# Side-chain swaps in a minibinder against glutathione peroxidase

Target, glutathione peroxidase: MLMRWLAVPALMVAFGGVAMAADCPPLLEGQLPKLRAKESIDLCQRFAGKPLVIVNTASFCGFAPQFKGLEALYQRYKGDGLEVIGVPSDDFKQEAKTGEETAKVCYVNYGVTFTMTEPQKVRGPDAAHLFKVLAEQSNAPKWNFYKYVVDRQGKVVASFSSLTKPDSPELIEAVERALAL

Starting binder, 63 residues: MEELIRRLLRLIRELKDPELTGAVIDFLRFIVDNADDDDDDDDDFEEILEMMIDEVEKFLARQ

Computed backbone of the complex, before any changes:
Amino acid sequence: MLMRWLAVPALMVAFGGVAMAADCPPLLEGQLPKLRAKESIDLCQRFAGKPLVIVNTASFCGFAPQFKGLEALYQRYKGDGLEVIGVPSDDFKQEAKTGEETAKVCYVNYGVTFTMTEPQKVRGPDAAHLFKVLAEQSNAPKWNFYKYVVDRQGKVVASFSSLTKPDSPELIEAVERALAL
Amino acid sequence: MEELIRRLLRLIRELKDPELTGAVIDFLRFIVDNADDDDDDDDDFEEILEMMIDEVEKFLARQ
């Protein structure tokens, strides 16, 4: 158990010492595979210190047009450091059966340019670590297209259900709050 | 379950946004198709249905 810790901090020692690993908030521990790519995303390396919007998605959900609003949100705020992370899931039985089709929907049909992972479980005991921590800090998703606004310290400042569109005033307000923190 | 379904159907009739209406109808179709005889899932589906009803009520109150 203790040997696992030493390996993780050592990887982050590139800038001086093992104490540098203390900058990885619990939310961002670990890696997730990138949708239709060979690489995995080291969440701390990629996203630590950045404000985030994290969204569980599904290709065939009636809320899938929100991909357009999420892309617009990303484009509006990426210059200020905002990242958007889309995590597809079949937990609500509305995701495509192949990652190829999942990618076709979000990348081709909706023009998504923000980060998308391979499909994950997002609720229950088998949920990806990212979603376990989101549930601990706020709530687990109860449907597709839940949105979690996360500050630079890896803390959820607001969460929104499927009914809250990405361009809603309350979501924009939460994003701007996360940008300022 | 049936009472919650009828309540959501009534709320859906008050939505003025066709995109939201279509998305909530899609949600309701999923509930009906998957809540038939799965004993372990029925309690989860009722909770999810109650959450959607609450979210639609909040949305309508802001109109």

The site on the target consisted mostly of loops, including F60 to G62, F92 to Q94, K142 and W143, and S161 to K165, with F63, P65 and Q66 on a helix. The binder met it through its second and third helices and through loop residue D17, which formed a salt bridge with target K165.

All structures and changes in binding described here came from computation, not measurement. Each mutant was built from and compared with the parent, the best design up to that point.

## E19→L

Binder E19, on helix 2, grazed target P65 and K165. Swapping it for leucine was predicted to destabilize the complex. L19 made no lasting contact, and the swap may have removed a useful attraction to the lysine.

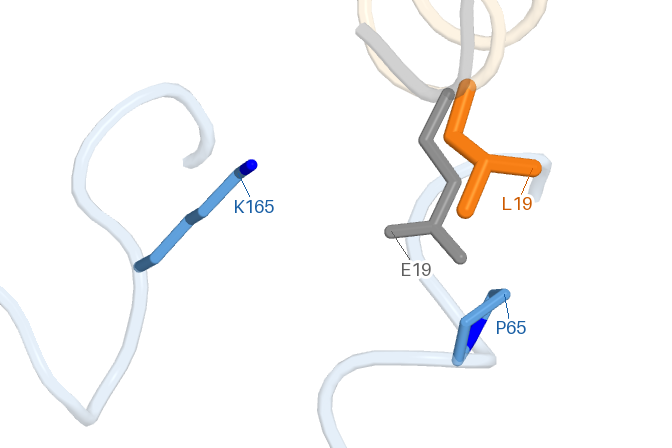
E19→L beside target P65 and K165, with the old side chain in gray, the new one in orange and target residues in blue. Each close-up shows one of several predicted models, with close polar atoms joined by dashes; some don't hold up in repeat predictions, and the text doesn't count them.

## F27→H

Binder F27, on helix 2, rested against target W143. The histidine mutant gave a less stable predicted complex. H27 hydrogen-bonded to target Q94, W143 and the F92 backbone, and other contacts appeared, but binder M52, E55 and V56 lost packing against target F63, S161 and L163, respectively. The polar gains apparently did not repay these losses.

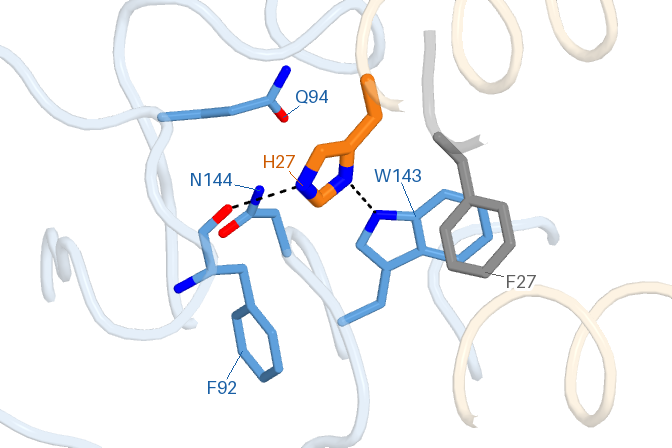
F27→H with target F92, Q94, W143 and N144.

## V56→A

On helix 3, binder V56 packed against target L163. Trimming it to alanine was predicted to destabilize the complex. A56 scarcely reached the leucine, and a new contact between binder F59 and target T164 seemingly could not replace the hydrophobic packing.

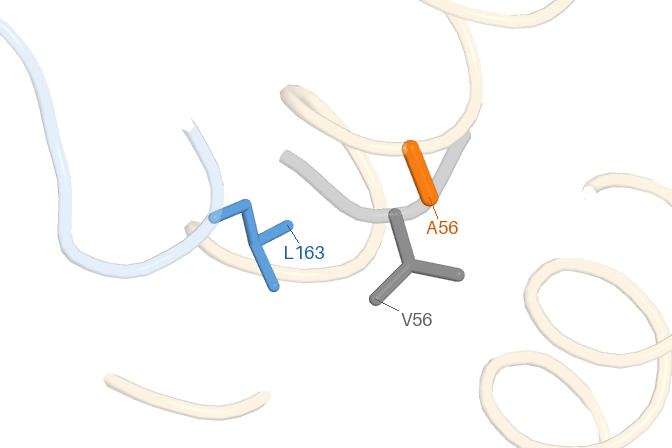
V56→A with target L163.

## E47→W

Binder E47, on helix 3, had no persistent partner on the target. Tryptophan here lowered the predicted stability of the complex. W47 only brushed target R123, while binder R62 gained a salt bridge with target E170. These contacts did not explain the loss.

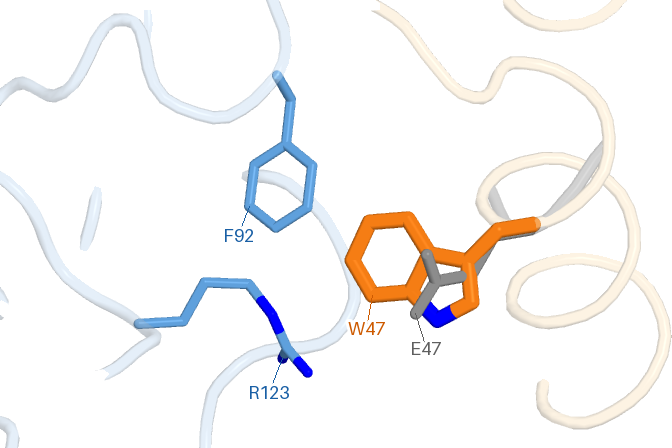
E47→W with target F92 and R123, the old binder superimposed on the new pose.

## A23→G/I48→L

Binder A23, on helix 2, lay against target G62 and F63, and I48, on helix 3, against target F92 and W143. Together the swaps were predicted to stabilize the complex greatly, and this mutant became the parent.

Both new residues made less contact: G23 skimmed target G62 and F63, and L48 just reached K142. Removing a methyl group might have let helix 2 settle closer, but the contacts gave no clear reason, and neither swap was tested alone.

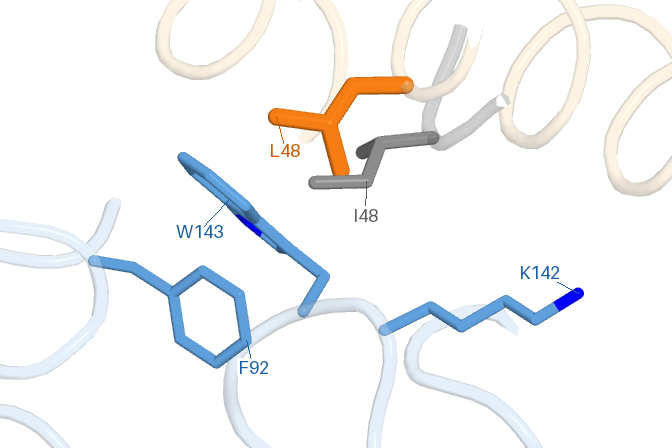
I48→L with target F92, K142 and W143.

## F30→M/V56→I

Binder F30, on helix 2, packed against target F92, K93 and W143, and V56 against target L163. A large destabilization was predicted for the pair. M30 lay against target Q94 and W143, and I56 still met L163. Binder E19 gained packing on target K165, but E55 lost its hydrogen bond to target S161. The bulkier isoleucine may have disturbed its neighbor, although either swap could have been responsible.

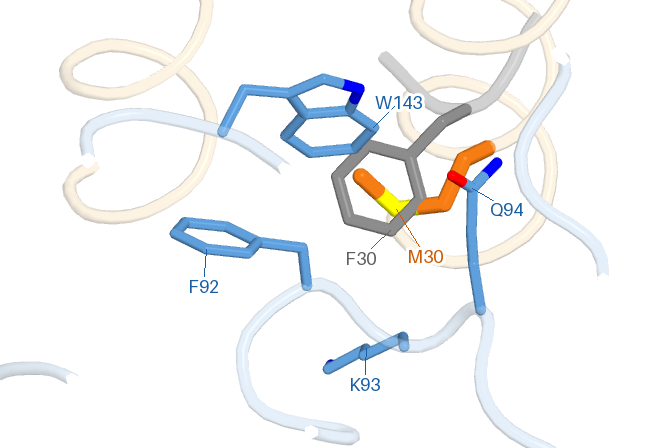
F30→M with target F92, K93, Q94 and W143.

## L20→I

Binder L20, on helix 2, sat against target L163 and K165. Isoleucine left predicted stability essentially unchanged, and the parent was retained. I20 kept both contacts, suggesting that this patch accepted either branching pattern.

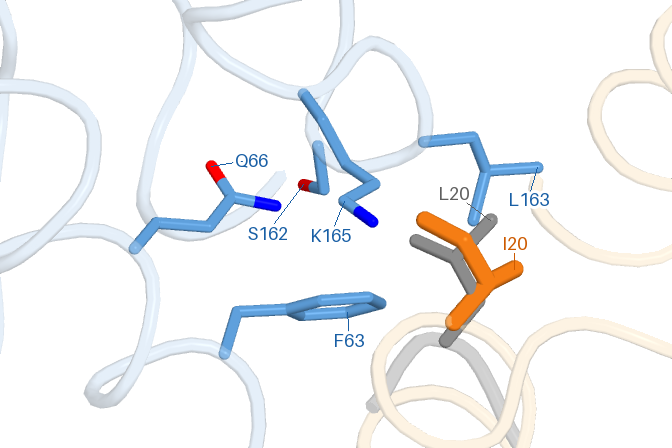
L20→I with target F63, Q66, S162, L163 and K165.

## G23→F/F59→V

Binder G23 lightly touched target G62 and F63, as F59, on helix 3, did target L163. This mutant was predicted to destabilize the complex severely.

F23 packed against target F63, Q66 and K165, and V59 against L163. However, binder D26 lost its hydrogen bonds to target Q94 and the G62 backbone, and V56 left L163. The ring at position 23 plausibly wedged helix 2 away from the target, though its effect was not separated from that of V59.

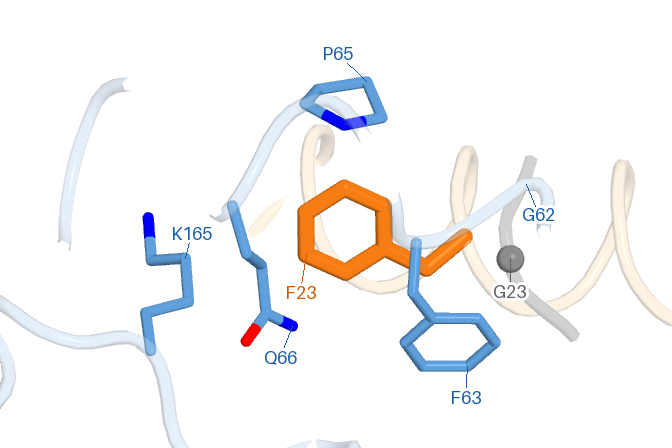
G23→F with target G62, F63, P65, Q66 and K165.

## K16→E

Binder K16 lay in a loop, without regular contact with the target. Reversing its charge made no appreciable difference to predicted stability, and the swap was not kept. E16 also found no partner, which probably explained the indifference.

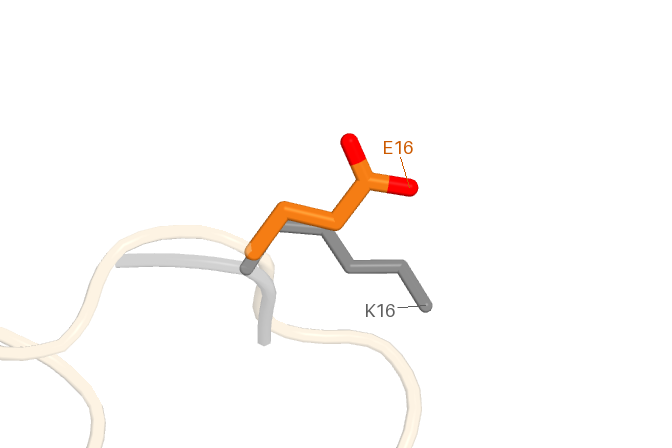
K16→E, with no target residue close enough to be drawn.

## F30→Q

The ring of binder F30 contacted target F92, K93 and W143. Glutamine in its place was predicted to stabilize the complex, and the swap joined G23 and L48 in the new parent.

Q30 hydrogen-bonded to the backbone of target F92 and packed against Q94, although binder E19 lost a salt bridge with target K165. An amide may suit this loop's accessible backbone and polar side chains better than phenylalanine or methionine does.

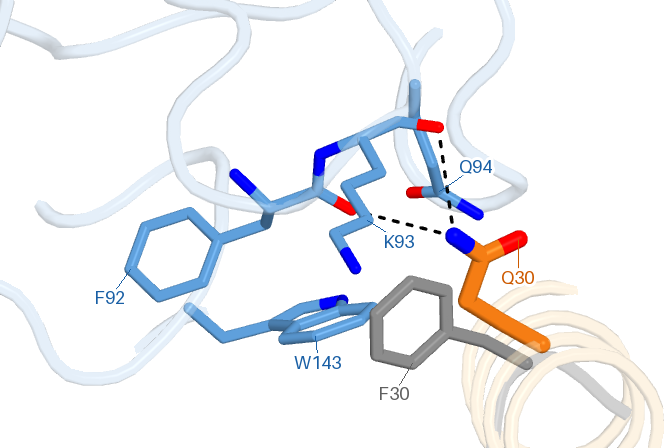
F30→Q with target F92, K93, Q94 and W143.

## F59→L

Binder F59 made only glancing contact with target L163. With leucine, the complex was predicted to be about as stable as before, so the parent stood. L59 packed against target L163 and binder E19 regained its salt bridge with target K165, yet these additions brought no evident benefit.

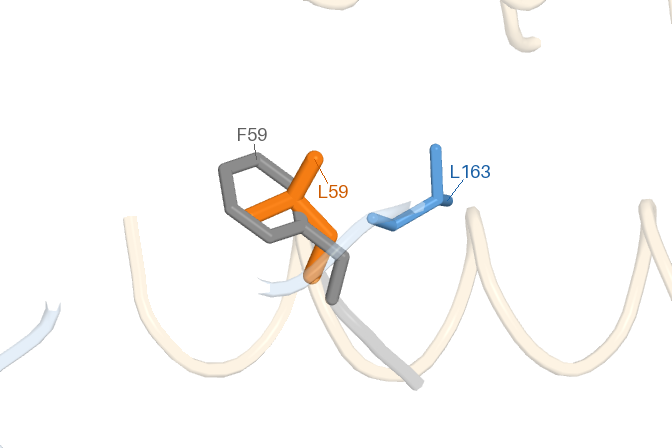
F59→L with target L163.

## F27→L/F59→Y

Binder F27 leaned on target W143, while F59 grazed target L163. Predicted stability fell sharply when both were swapped. L27 and Y59 kept the same respective contacts, leaving the loss unexplained. Leucine may have covered the tryptophan less well than a phenyl ring, but a cost from the tyrosine could not be excluded.

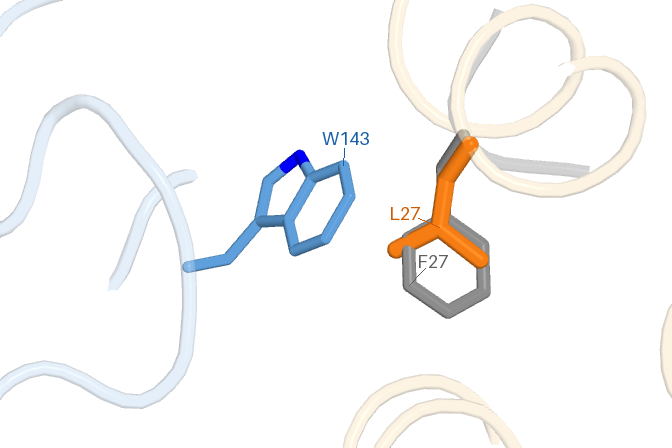
F27→L with target W143.

## M51→E

Binder M51, on helix 3, packed against target K142. Glutamate was predicted neither to stabilize nor to destabilize the complex noticeably, and was not carried forward.

E51 preserved the packing, and binder L48 also settled against that lysine. Binder D44 and E47 formed salt bridges with target R123 and K142, respectively, while Q30 lost its hydrogen bond to the target F92 backbone. The gains and the loss may have cancelled.

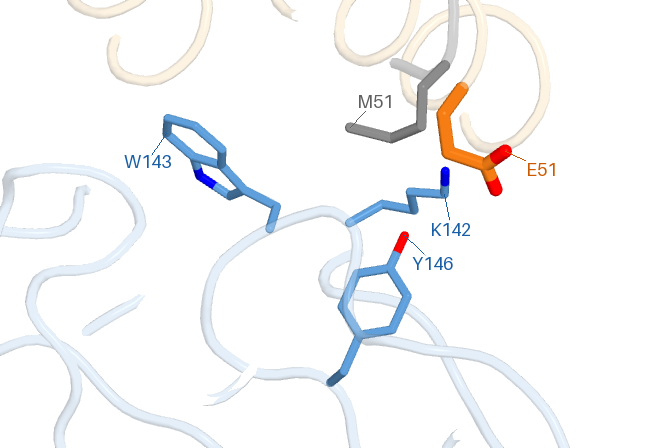
M51→E with target K142, W143 and Y146.

## F27→M

Binder F27, the partner of target W143, was next swapped for methionine. The prediction was a destabilized complex. M27 still met W143, as binder I31 now did, and binder E47 formed a salt bridge with target K142. However, binder Q30 lost its backbone hydrogen bond and E55 its packing on target S161. A flexible chain probably seated the binder less well than a broad, rigid ring.

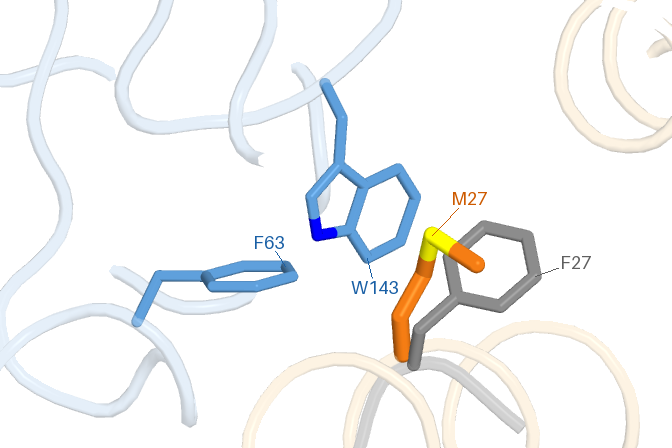
F27→M with target F63 and W143.

## F27→M/E47→D

In the parent, binder F27 touched target W143 and E47 had no steady contact. The two swaps were predicted to destabilize the complex strongly, whereas methionine alone had caused a more moderate loss. M27 stayed against W143, and D47 found no partner. Aspartate thus seemed to add a cost, perhaps by being too short to reach target K142 or by favoring a helix less than glutamate.

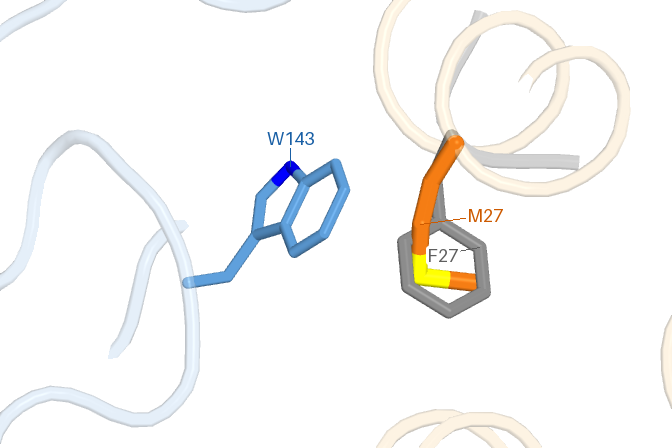
F27→M from the double mutant, with target W143.

## F45→Y

Binder F45, on helix 3, did not consistently touch the target. Adding a hydroxyl group had no clear effect on predicted stability, and the parent remained. Y45 just reached target K93, probably too lightly to matter.

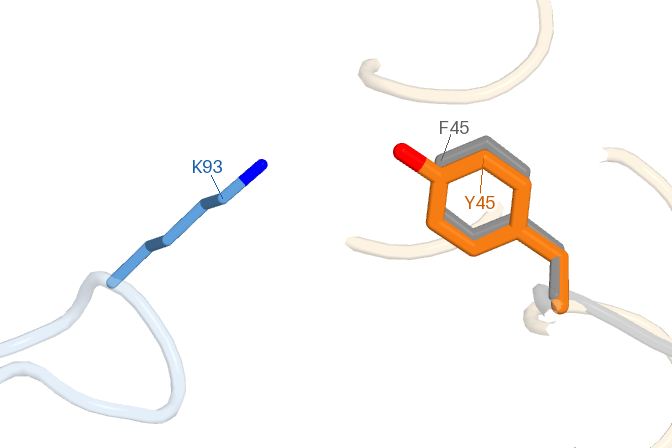
F45→Y with target K93.

## The final design

The best design carried A23→G/I48→L and F30→Q: MEELIRRLLRLIRELKDPELTGGVIDFLRQIVDNADDDDDDDDDFEELLEMMIDEVEKFLARQ

Its complex was predicted to be far more stable than the starting one, and the interface was modelled with confidence. In this model, binder L48 packed against target W143, M52 against target F63 and L163, and E19 against target P65, while binder R62 formed a salt bridge with target E170.

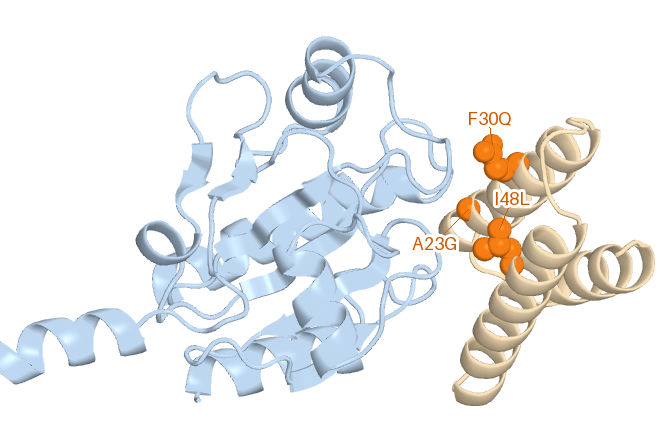
The final complex, with the target in pale blue, the binder in pale orange and side chains that differ from the start as orange spheres.

## What the target wants from a binder

The predictions favored hydrophobic packing around target W143 and L163. At W143, this meant phenylalanine at binder position 27, with L48 nearby. At L163, it meant leucine or isoleucine at binder position 20 and valine at 56, supported by M52. Binder position 23, facing target G62 and F63, appeared to suit a very small residue, although G23 was favored only together with L48.

Around these patches, the models favored polar partners, notably glutamine at binder position 30 for the target F92 backbone. Binder D26 bonded to target G62 and Q94, E55 to target S161, and D17 to target K165, though these three were never swapped. Binder positions 16, 45, 51 and 59 each tolerated a swap without benefit.

The predictions argued against replacing binder F27, shrinking V56, exchanging the glutamates at 19 and 47 for hydrophobic residues, and probably placing bulk at 23 or aspartate at 47. Added contacts alone were a poor guide, especially when they displaced existing ones.